Shaping a nanobody against a PTS EIIB domain

A methionine, with its long and flexible nonpolar side chain, sits on a helix just beyond a loop rich in glycine. It marks the site considered here on the target, a PTS EIIB type-2 domain-containing protein from Lactobacillaceae.

Target sequence: MSRKLHLLAVCGSGTVSSTMVAEKASDYINTLGFSVDAEESNPAQAIEKIASGNYDLVVYTSPIPGTFDVPVVNAVGLLTGIGEEEVYEKIRKALNGID

Starting nanobody: EVQLVESGGGLVQAGGSLRLFCAASGFVPGEIVDSWLRQAPGKRREWVALIDIDGGTEYADSVKDRFTISRDNAKNTVSLQMNSLKPEDTAIYFCARLIARLVGGRYVRTTYWGQGTQVTVSS

Backbone model:
């Protein structure tokens, strides 16, 4: 039984695009042995959500200003389909050490 | 069906500027994300900039603050303003229109590509 990870996907206002990025990231995280609870946010809401929430990973296609304790990964490659492997490697490294 | 045609490429000295244009025609329903990508000789195609359906923009770190993507919905064109050009910006630049939609409860992505326009930045 694997730990459930809380994922925040931060994308612009395009609903289908943000859901697609969240799904691709979640699918990859599942292959690493975790289950995923994913939420979606725009950049304006993301700062407050990160500060008050308990996320294990943030993926974004829209920049989030500030510095955060939670790992933050640029996931534009998941949206475009170009450079997906690089995004997946960054996700794997960000989750290194989580049980 | 969507067709994309790029223009505006050329030769420019380092530090110079160019503006690329992408003329779109045709229609497919869905959420539109327009983007510019580039491919330098012997390298993989990499994304450069995107603009989503609501006008939100993102840039690759290597071009941030130098390039600006914009879209003119009335003319159905997408533009890339490139300032402070460097020799490493030399590439074939492609515009792409990604159309995302929900089909049978699954998200589907269809991407249309232009033929590309050459940008060469001399030192």
């Amino acid at each position: 039984m694997s730990r459930k990870l809380h994922l925040l996907a931060v994308c612009g206002s395009g609903t289908v695009s943000s859901t697609m990025v969240a799904e691709k990231a979640s699918d990859y995280i599942n292959t690493l042995g975790f289950s995923v609870d994913a939420e979606e946010s725009n950049p304006a809401q993301a700062i407050e959500k990160i500060a008050s929430g308990n996320y294990d990973l943030v993926v974004y296609t829209s920049p989030i200003p500030g510095t955060f304790d939670v790992p933050v990964v640029n996931a534009v490659g998941l949206l475009t389909g170009i450079g997906e492997e690089e995004v997946y490697e960054k996700i794997r490294k960000a989750l290194n050490g989580i049980d | 069906e969507v067709q994309l045609v790029e223009s505006g490429g050329g030769l420019v000295q380092a530090g110079g500027s160019l503006r690329l244009f992408c003329a779109a025609s045709g229609f497919v329903p869905g959420e539109i994300v327009d983007s510019w990508l580039r491919q330098a000789p012997g390298k993989r195609r990499e994304w450069v900039a995107l603009i989503d359906i609501d006008g939100g923009t993102e840039y690759a770190d290597s071009v941030k603050d130098r390039f600006t993507i914009s879209r003119d919905n009335a003319k159905n064109t997408v533009s890339l303003q490139m300032n402070s050009l460097k020799p490493e910006d030399t590439a074939i630049y492609f515009c792409a229109r990604l159309i995302a939609r929900l089909v049978g409860g699954r998200y589907v992505r269809t991407t249309y590509w232009g033929q590309g326009t050459q940008v060469t930045v001399s030192s």

All structures and outcomes here are computed, not measured. Numbering runs sequentially along each chain and follows no antibody scheme. Target residues are labelled as such, and all others belong to the nanobody. Each trial modifies the running best and is compared with it, and only improvements carry forward.

Problem 1. What does Y107E, in CDR3, do to the starting design?

Solution. It ranks worse. Neither design can be placed reliably on the target, so contacts cannot explain the difference.

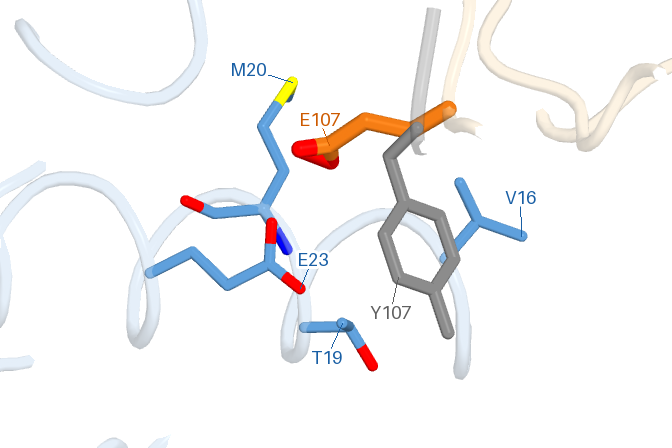
Y107E is shown with target V16, T19, M20 and E23, the old side chain in gray, the new in orange and target residues in blue. Only one of the repeated predictions is pictured each time, with dashes for its possible hydrogen bonds; a bond that most other predictions lack is treated as absent in the text.

Problem 2. How does E58N, in CDR2, fare?

Solution. It is predicted to be helpful and joins the running best. The nanobody now has a well-defined placement, with N58 hydrogen bonding to the backbone of target T61 and resting against target T61, P63 and V76. A neutral amide, able to donate hydrogen bonds, may suit this uncharged patch better than a carboxylate.

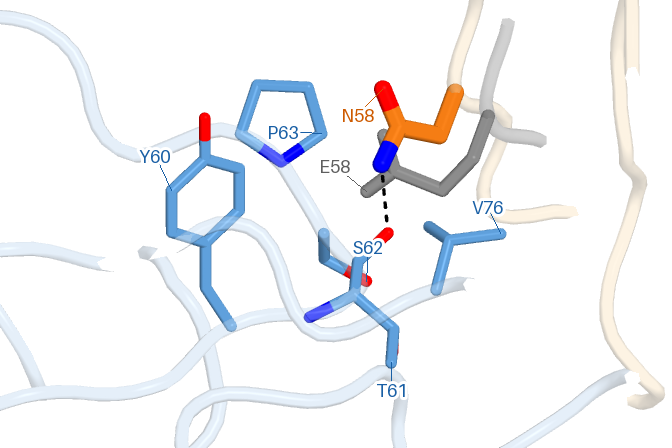
E58N is shown with target Y60, T61, S62, P63 and V76.

Problem 3. What follows from Y107K in CDR3?

Solution. The ranking hardly moves. Y107 lies along a helix, against target V16, T19, M20 and E23. Lysine keeps the contacts with target V16, T19 and M20 and forms a salt bridge with target E23, apparently an even trade for the ring.

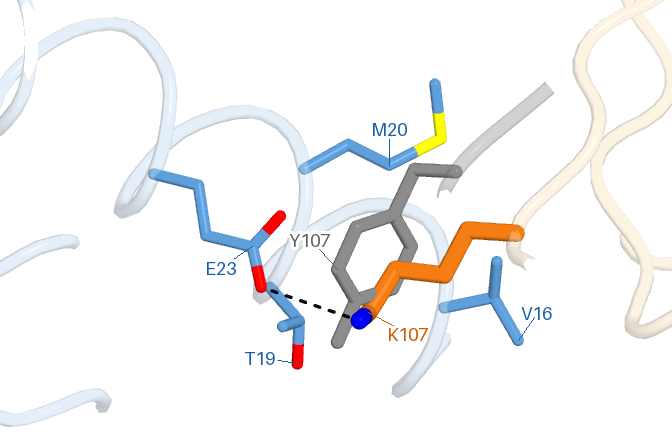
Y107K is shown with target V16, T19, M20 and E23.

Problem 4. How does Y107R compare with the running best?

Solution. It is computed to be neutral, so tyrosine stays. Arginine meets the helix as lysine does, salt bridge included. Elsewhere, D52 and I53 settle against target G12 and S13, while D54 loses its hydrogen bond to target S13. The nearness of target E23 suggests, in hindsight, that Y107E suffers from charge repulsion.

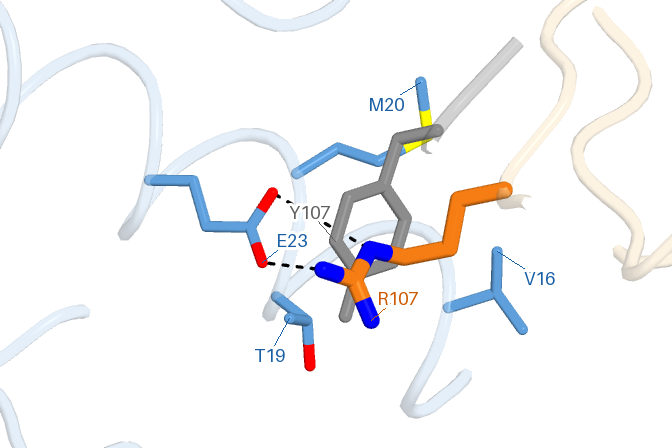
Y107R is shown with target V16, T19, M20 and E23.

Problem 5. What is the joint effect of D52T, I53T and T57M in CDR2?

Solution. They are predicted to be harmless, with no gain. The original residues only graze the target. T52 hydrogen bonds to target S62 and T53 to the backbone of target S13, while M57 remains peripheral. D54 trades its contacts with target S13 for contacts with target G12, so gains and losses may cancel.

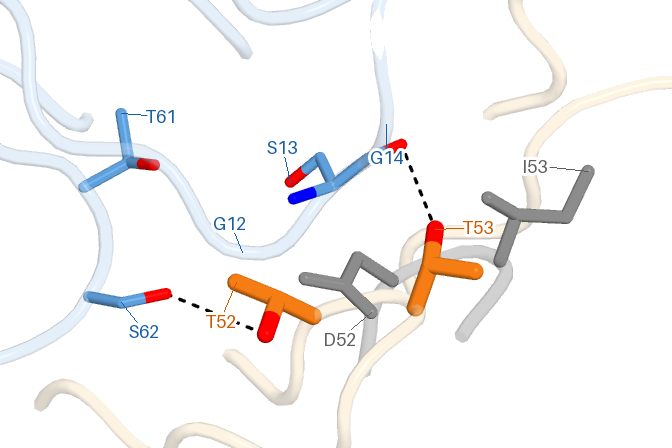
D52T and I53T are shown with target G12, S13, G14, T61 and S62.

Problem 6. What happens with A100F in CDR3?

Solution. The variant ranks far better and becomes the running best. Alanine reaches only target V16, whereas phenylalanine also reaches target S17, M20 and L79. Filling this largely nonpolar space probably outweighs the contacts that E31 loses with target T15 and V16, and V33 with target L79.

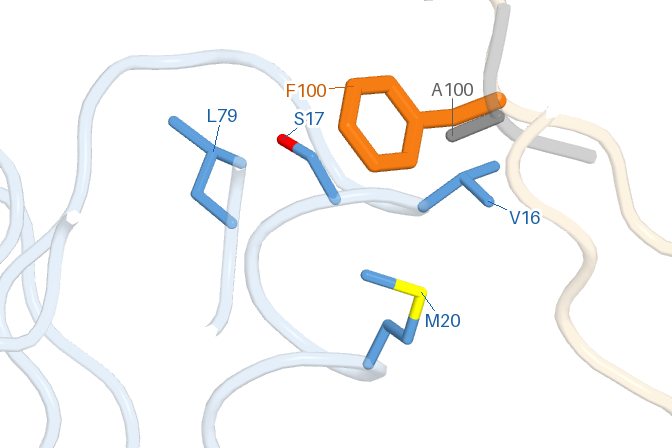
A100F is shown with target V16, S17, M20 and L79.

Problem 7. How do E31L, N58L and F100E, one in each CDR, fare together?

Solution. They are computed to be strongly unfavorable, and the nanobody's placement becomes uncertain. Leucine side chains cannot reproduce the hydrogen bonds of E31 to target V16 and S17, or of N58 to target T61. Glutamate at 100 also puts a charge where a nonpolar ring sits. Any of these could contribute.

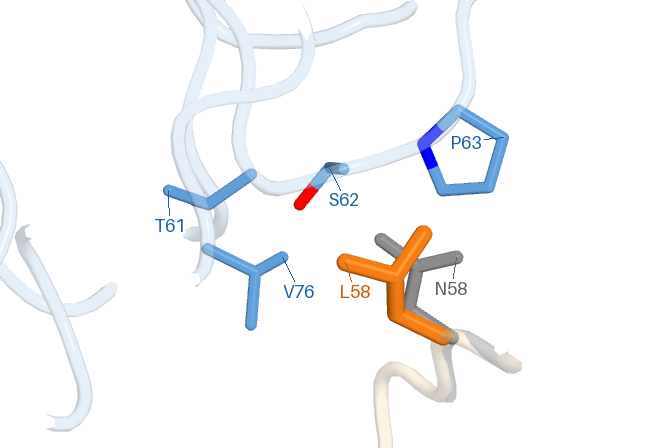
N58L, with the variant laid onto the earlier design's pose, is shown with target T61, S62, P63 and V76.

Problem 8. What results from I53E in CDR2 with F100L and Y107P in CDR3?

Solution. This set ranks better, and all three replacements carry forward. L100 touches the same target residues as phenylalanine. P107 keeps target T19, M20 and E23 but leaves target V16, which L102 now meets. Position 53 goes from marginal contact to none that persists, and V33 and L98 gain contact with target L79. Smaller side chains may let their neighbors fit more closely, but no single replacement can be credited.

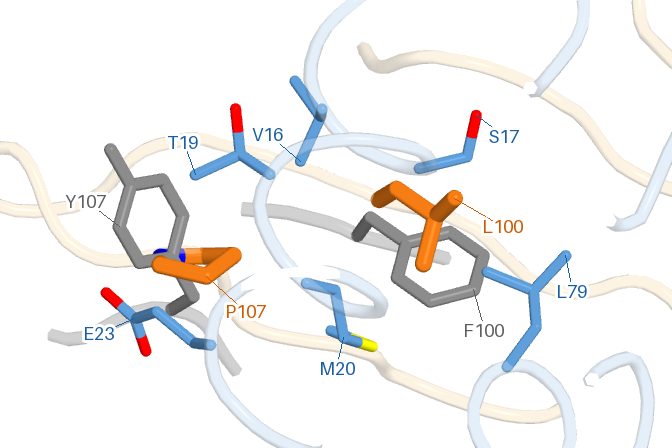
F100L and Y107P are shown with target V16, S17, T19, M20, E23 and L79.

Problem 9. What do E31I, L50A and R109G, one in each CDR, do?

Solution. They are predicted to be very harmful. E31 hydrogen bonds to the backbone of target T15, V16 and S17 at the start of a helix, where free amide groups welcome a carboxylate. Isoleucine merely leans on target V16. A50 nearly loses target V76, and G109 gives up arginine's packing against target M20 and T80 and its hydrogen bond to the backbone of target L79. New contacts from W47 and N58 to target N74 evidently do not compensate.

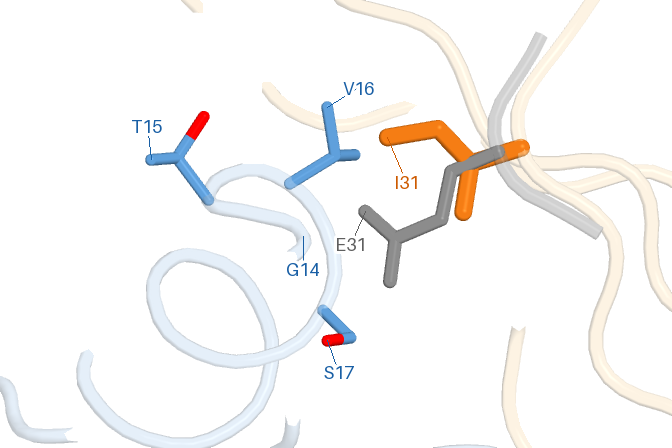
E31I is shown with target G14, T15, V16 and S17.

Problem 10. Where does L100T, in CDR3, rank?

Solution. It ranks worse. Threonine keeps target V16 and hydrogen bonds to target S17, but falls short of target M20 and L79. D54 also loses its packing against target S13. Together with A100F, this suggests that nonpolar reach matters more here than an added hydrogen bond.

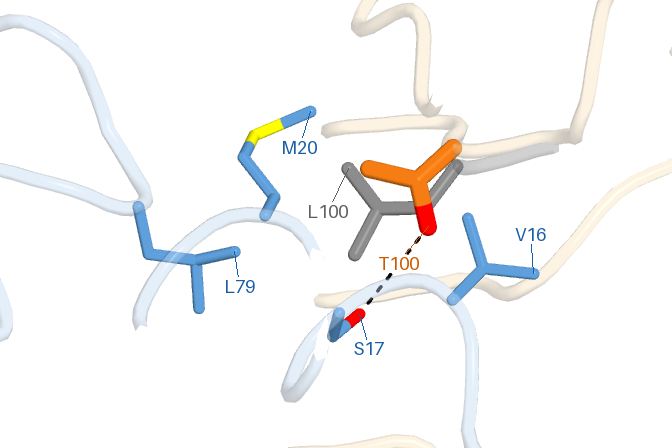
L100T is shown with target V16, S17, M20 and L79.

Problem 11. What comes of combining E31H, D52T and P107V across the three CDRs?

Solution. The combination is computed to be highly unfavorable. H31 touches target V16 but lacks glutamate's hydrogen bonds, and L100 loses target M20 and L79. These losses plausibly outweigh the gains: T52 meets target S13, V107 adds target V16 and a backbone hydrogen bond to target E23, and R106 forms a salt bridge with target D27. The individual effects cannot be separated.

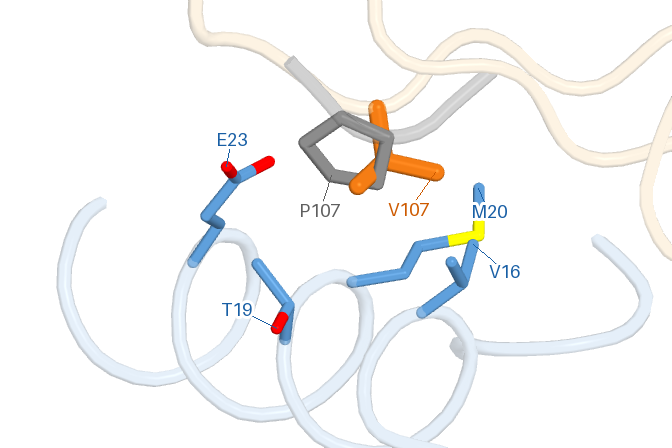
P107V is shown with target V16, T19, M20 and E23.

Problem 12. How does the design respond to L102Y in CDR3?

Solution. It ranks about the same, and leucine stays. Tyrosine preserves the contact with target V16 and adds hydrogen bonds to target T19 and the backbone of target T15. These may only repay the cost of displacing water.

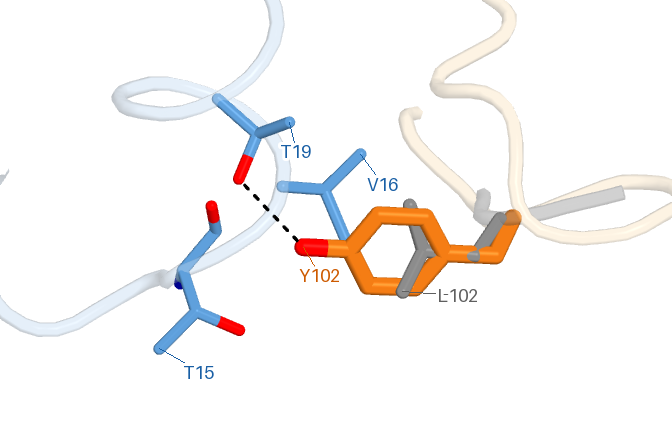
L102Y is shown with target T15, V16 and T19.

Problem 13. What is the outcome of V33L, D54N and R109W, one in each CDR?

Solution. The variant ranks far worse. L33 only brushes target L79, where valine fits snugly, and N54 shifts its hydrogen bond from target S13 to the backbone of target G12. W109 lies against target M20 and K24, removing arginine's possible repulsion with that lysine but losing target T80 and the hydrogen bond to target L79. L98 and L100 also lose target T80 and L79 respectively, so a looser hold on this patch is a likely cause.

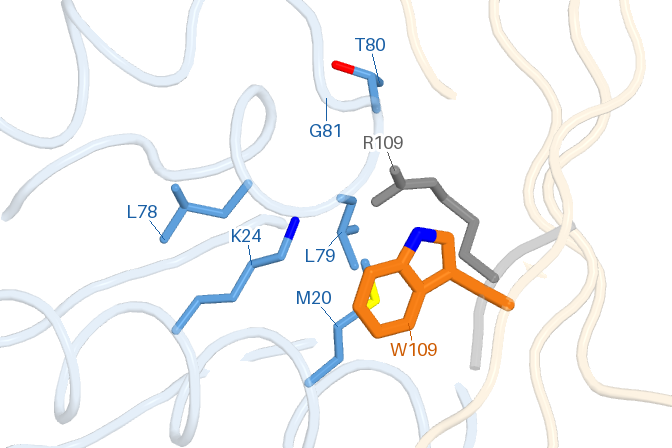
R109W is shown with target M20, K24, L79 and T80.

Problem 14. What does Y59S, in CDR2, do?

Solution. It is predicted to be harmless and is not kept. Neither side chain makes lasting contact with the target, which fits the unchanged ranking.

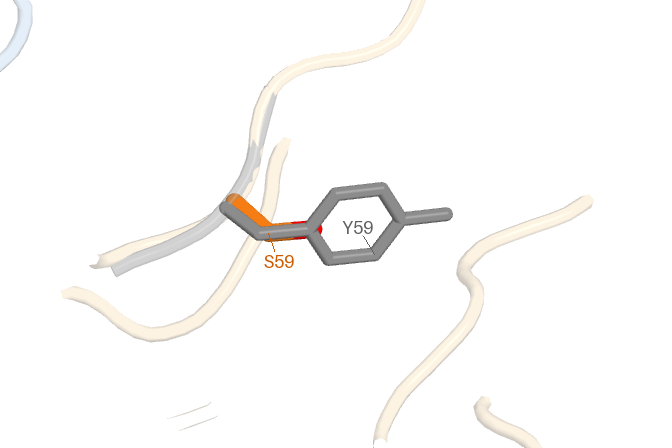
Y59S is shown with no target residue close enough to be drawn.

Problem 15. How does N58Y in CDR2 fare alongside R101F and L102G in CDR3?

Solution. Together they are predicted to be very harmful. Y58 spreads over target T61, S62 and P63 and hydrogen bonds to target S62, but loses asparagine's bond to the backbone of target T61. Position 101 stays marginal, while G102 all but abandons target V16. The lost bond, the lost packing or a more flexible loop could each be responsible.

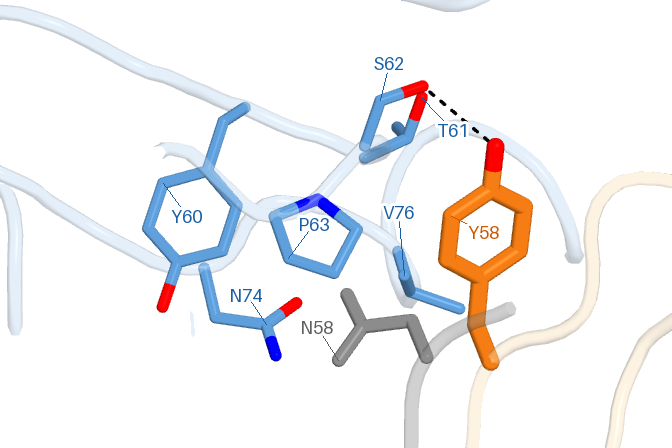
N58Y is shown with target T61, S62, P63, N74 and V76.

Problem 16. What is the effect of L98I in CDR3?

Solution. It is computed to be neutral, so leucine remains. Isoleucine keeps target T80 and loses target L79, perhaps offset by a new hydrogen bond from R109 to the backbone of target L78.

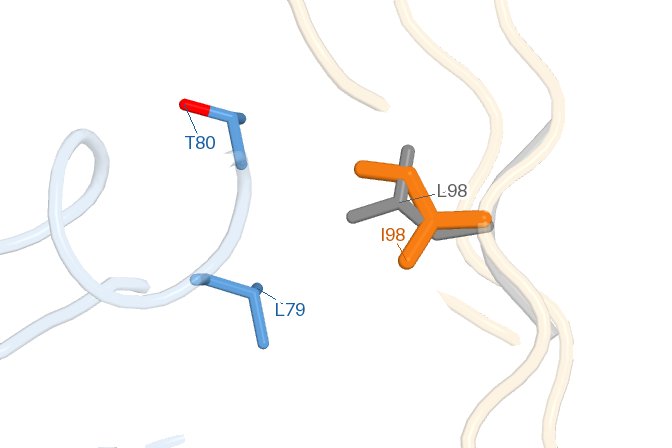
L98I is shown with target L79 and T80.

The overall best is the design from trial 8, which differs from the start by I53E, E58N, A100L and Y107P. It ranks far better than the start, and its interface is predicted with confidence.

Final nanobody: EVQLVESGGGLVQAGGSLRLFCAASGFVPGEIVDSWLRQAPGKRREWVALIDEDGGTNYADSVKDRFTISRDNAKNTVSLQMNSLKPEDTAIYFCARLILRLVGGRPVRTTYWGQGTQVTVSS

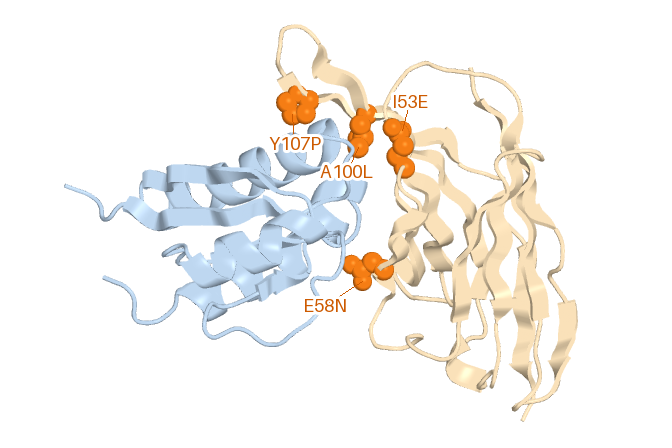
The final complex is shown with the target pale blue, the nanobody pale orange and the side chains that differ from the start as orange spheres.

Against this target, the predictions favor a sizeable nonpolar side chain at nanobody position 100, leucine or phenylalanine, spanning target V16, M20 and L79. They also favor asparagine at 58, bonded to the backbone of target T61. Single replacements support both positions.

Evidence from combined replacements favors keeping E31 at the start of the target helix, R109 against the backbone of target L79, and nonpolar V33 and L50. Framework residues complete the modelled interface, with W47 on target V76 and L37 and W113 on target I82, though no trial tests them. Position 98 accepts leucine or isoleucine, 102 accepts leucine or tyrosine, and 107 accommodates tyrosine, lysine, arginine or, in combination, proline.

The predictions disfavor small or polar residues at 100 and glutamate at 58 or 107. Extra hydrogen bonds and salt bridges bring little predicted benefit by themselves, and do not make up for losing the nonpolar contact around target M20 and L79.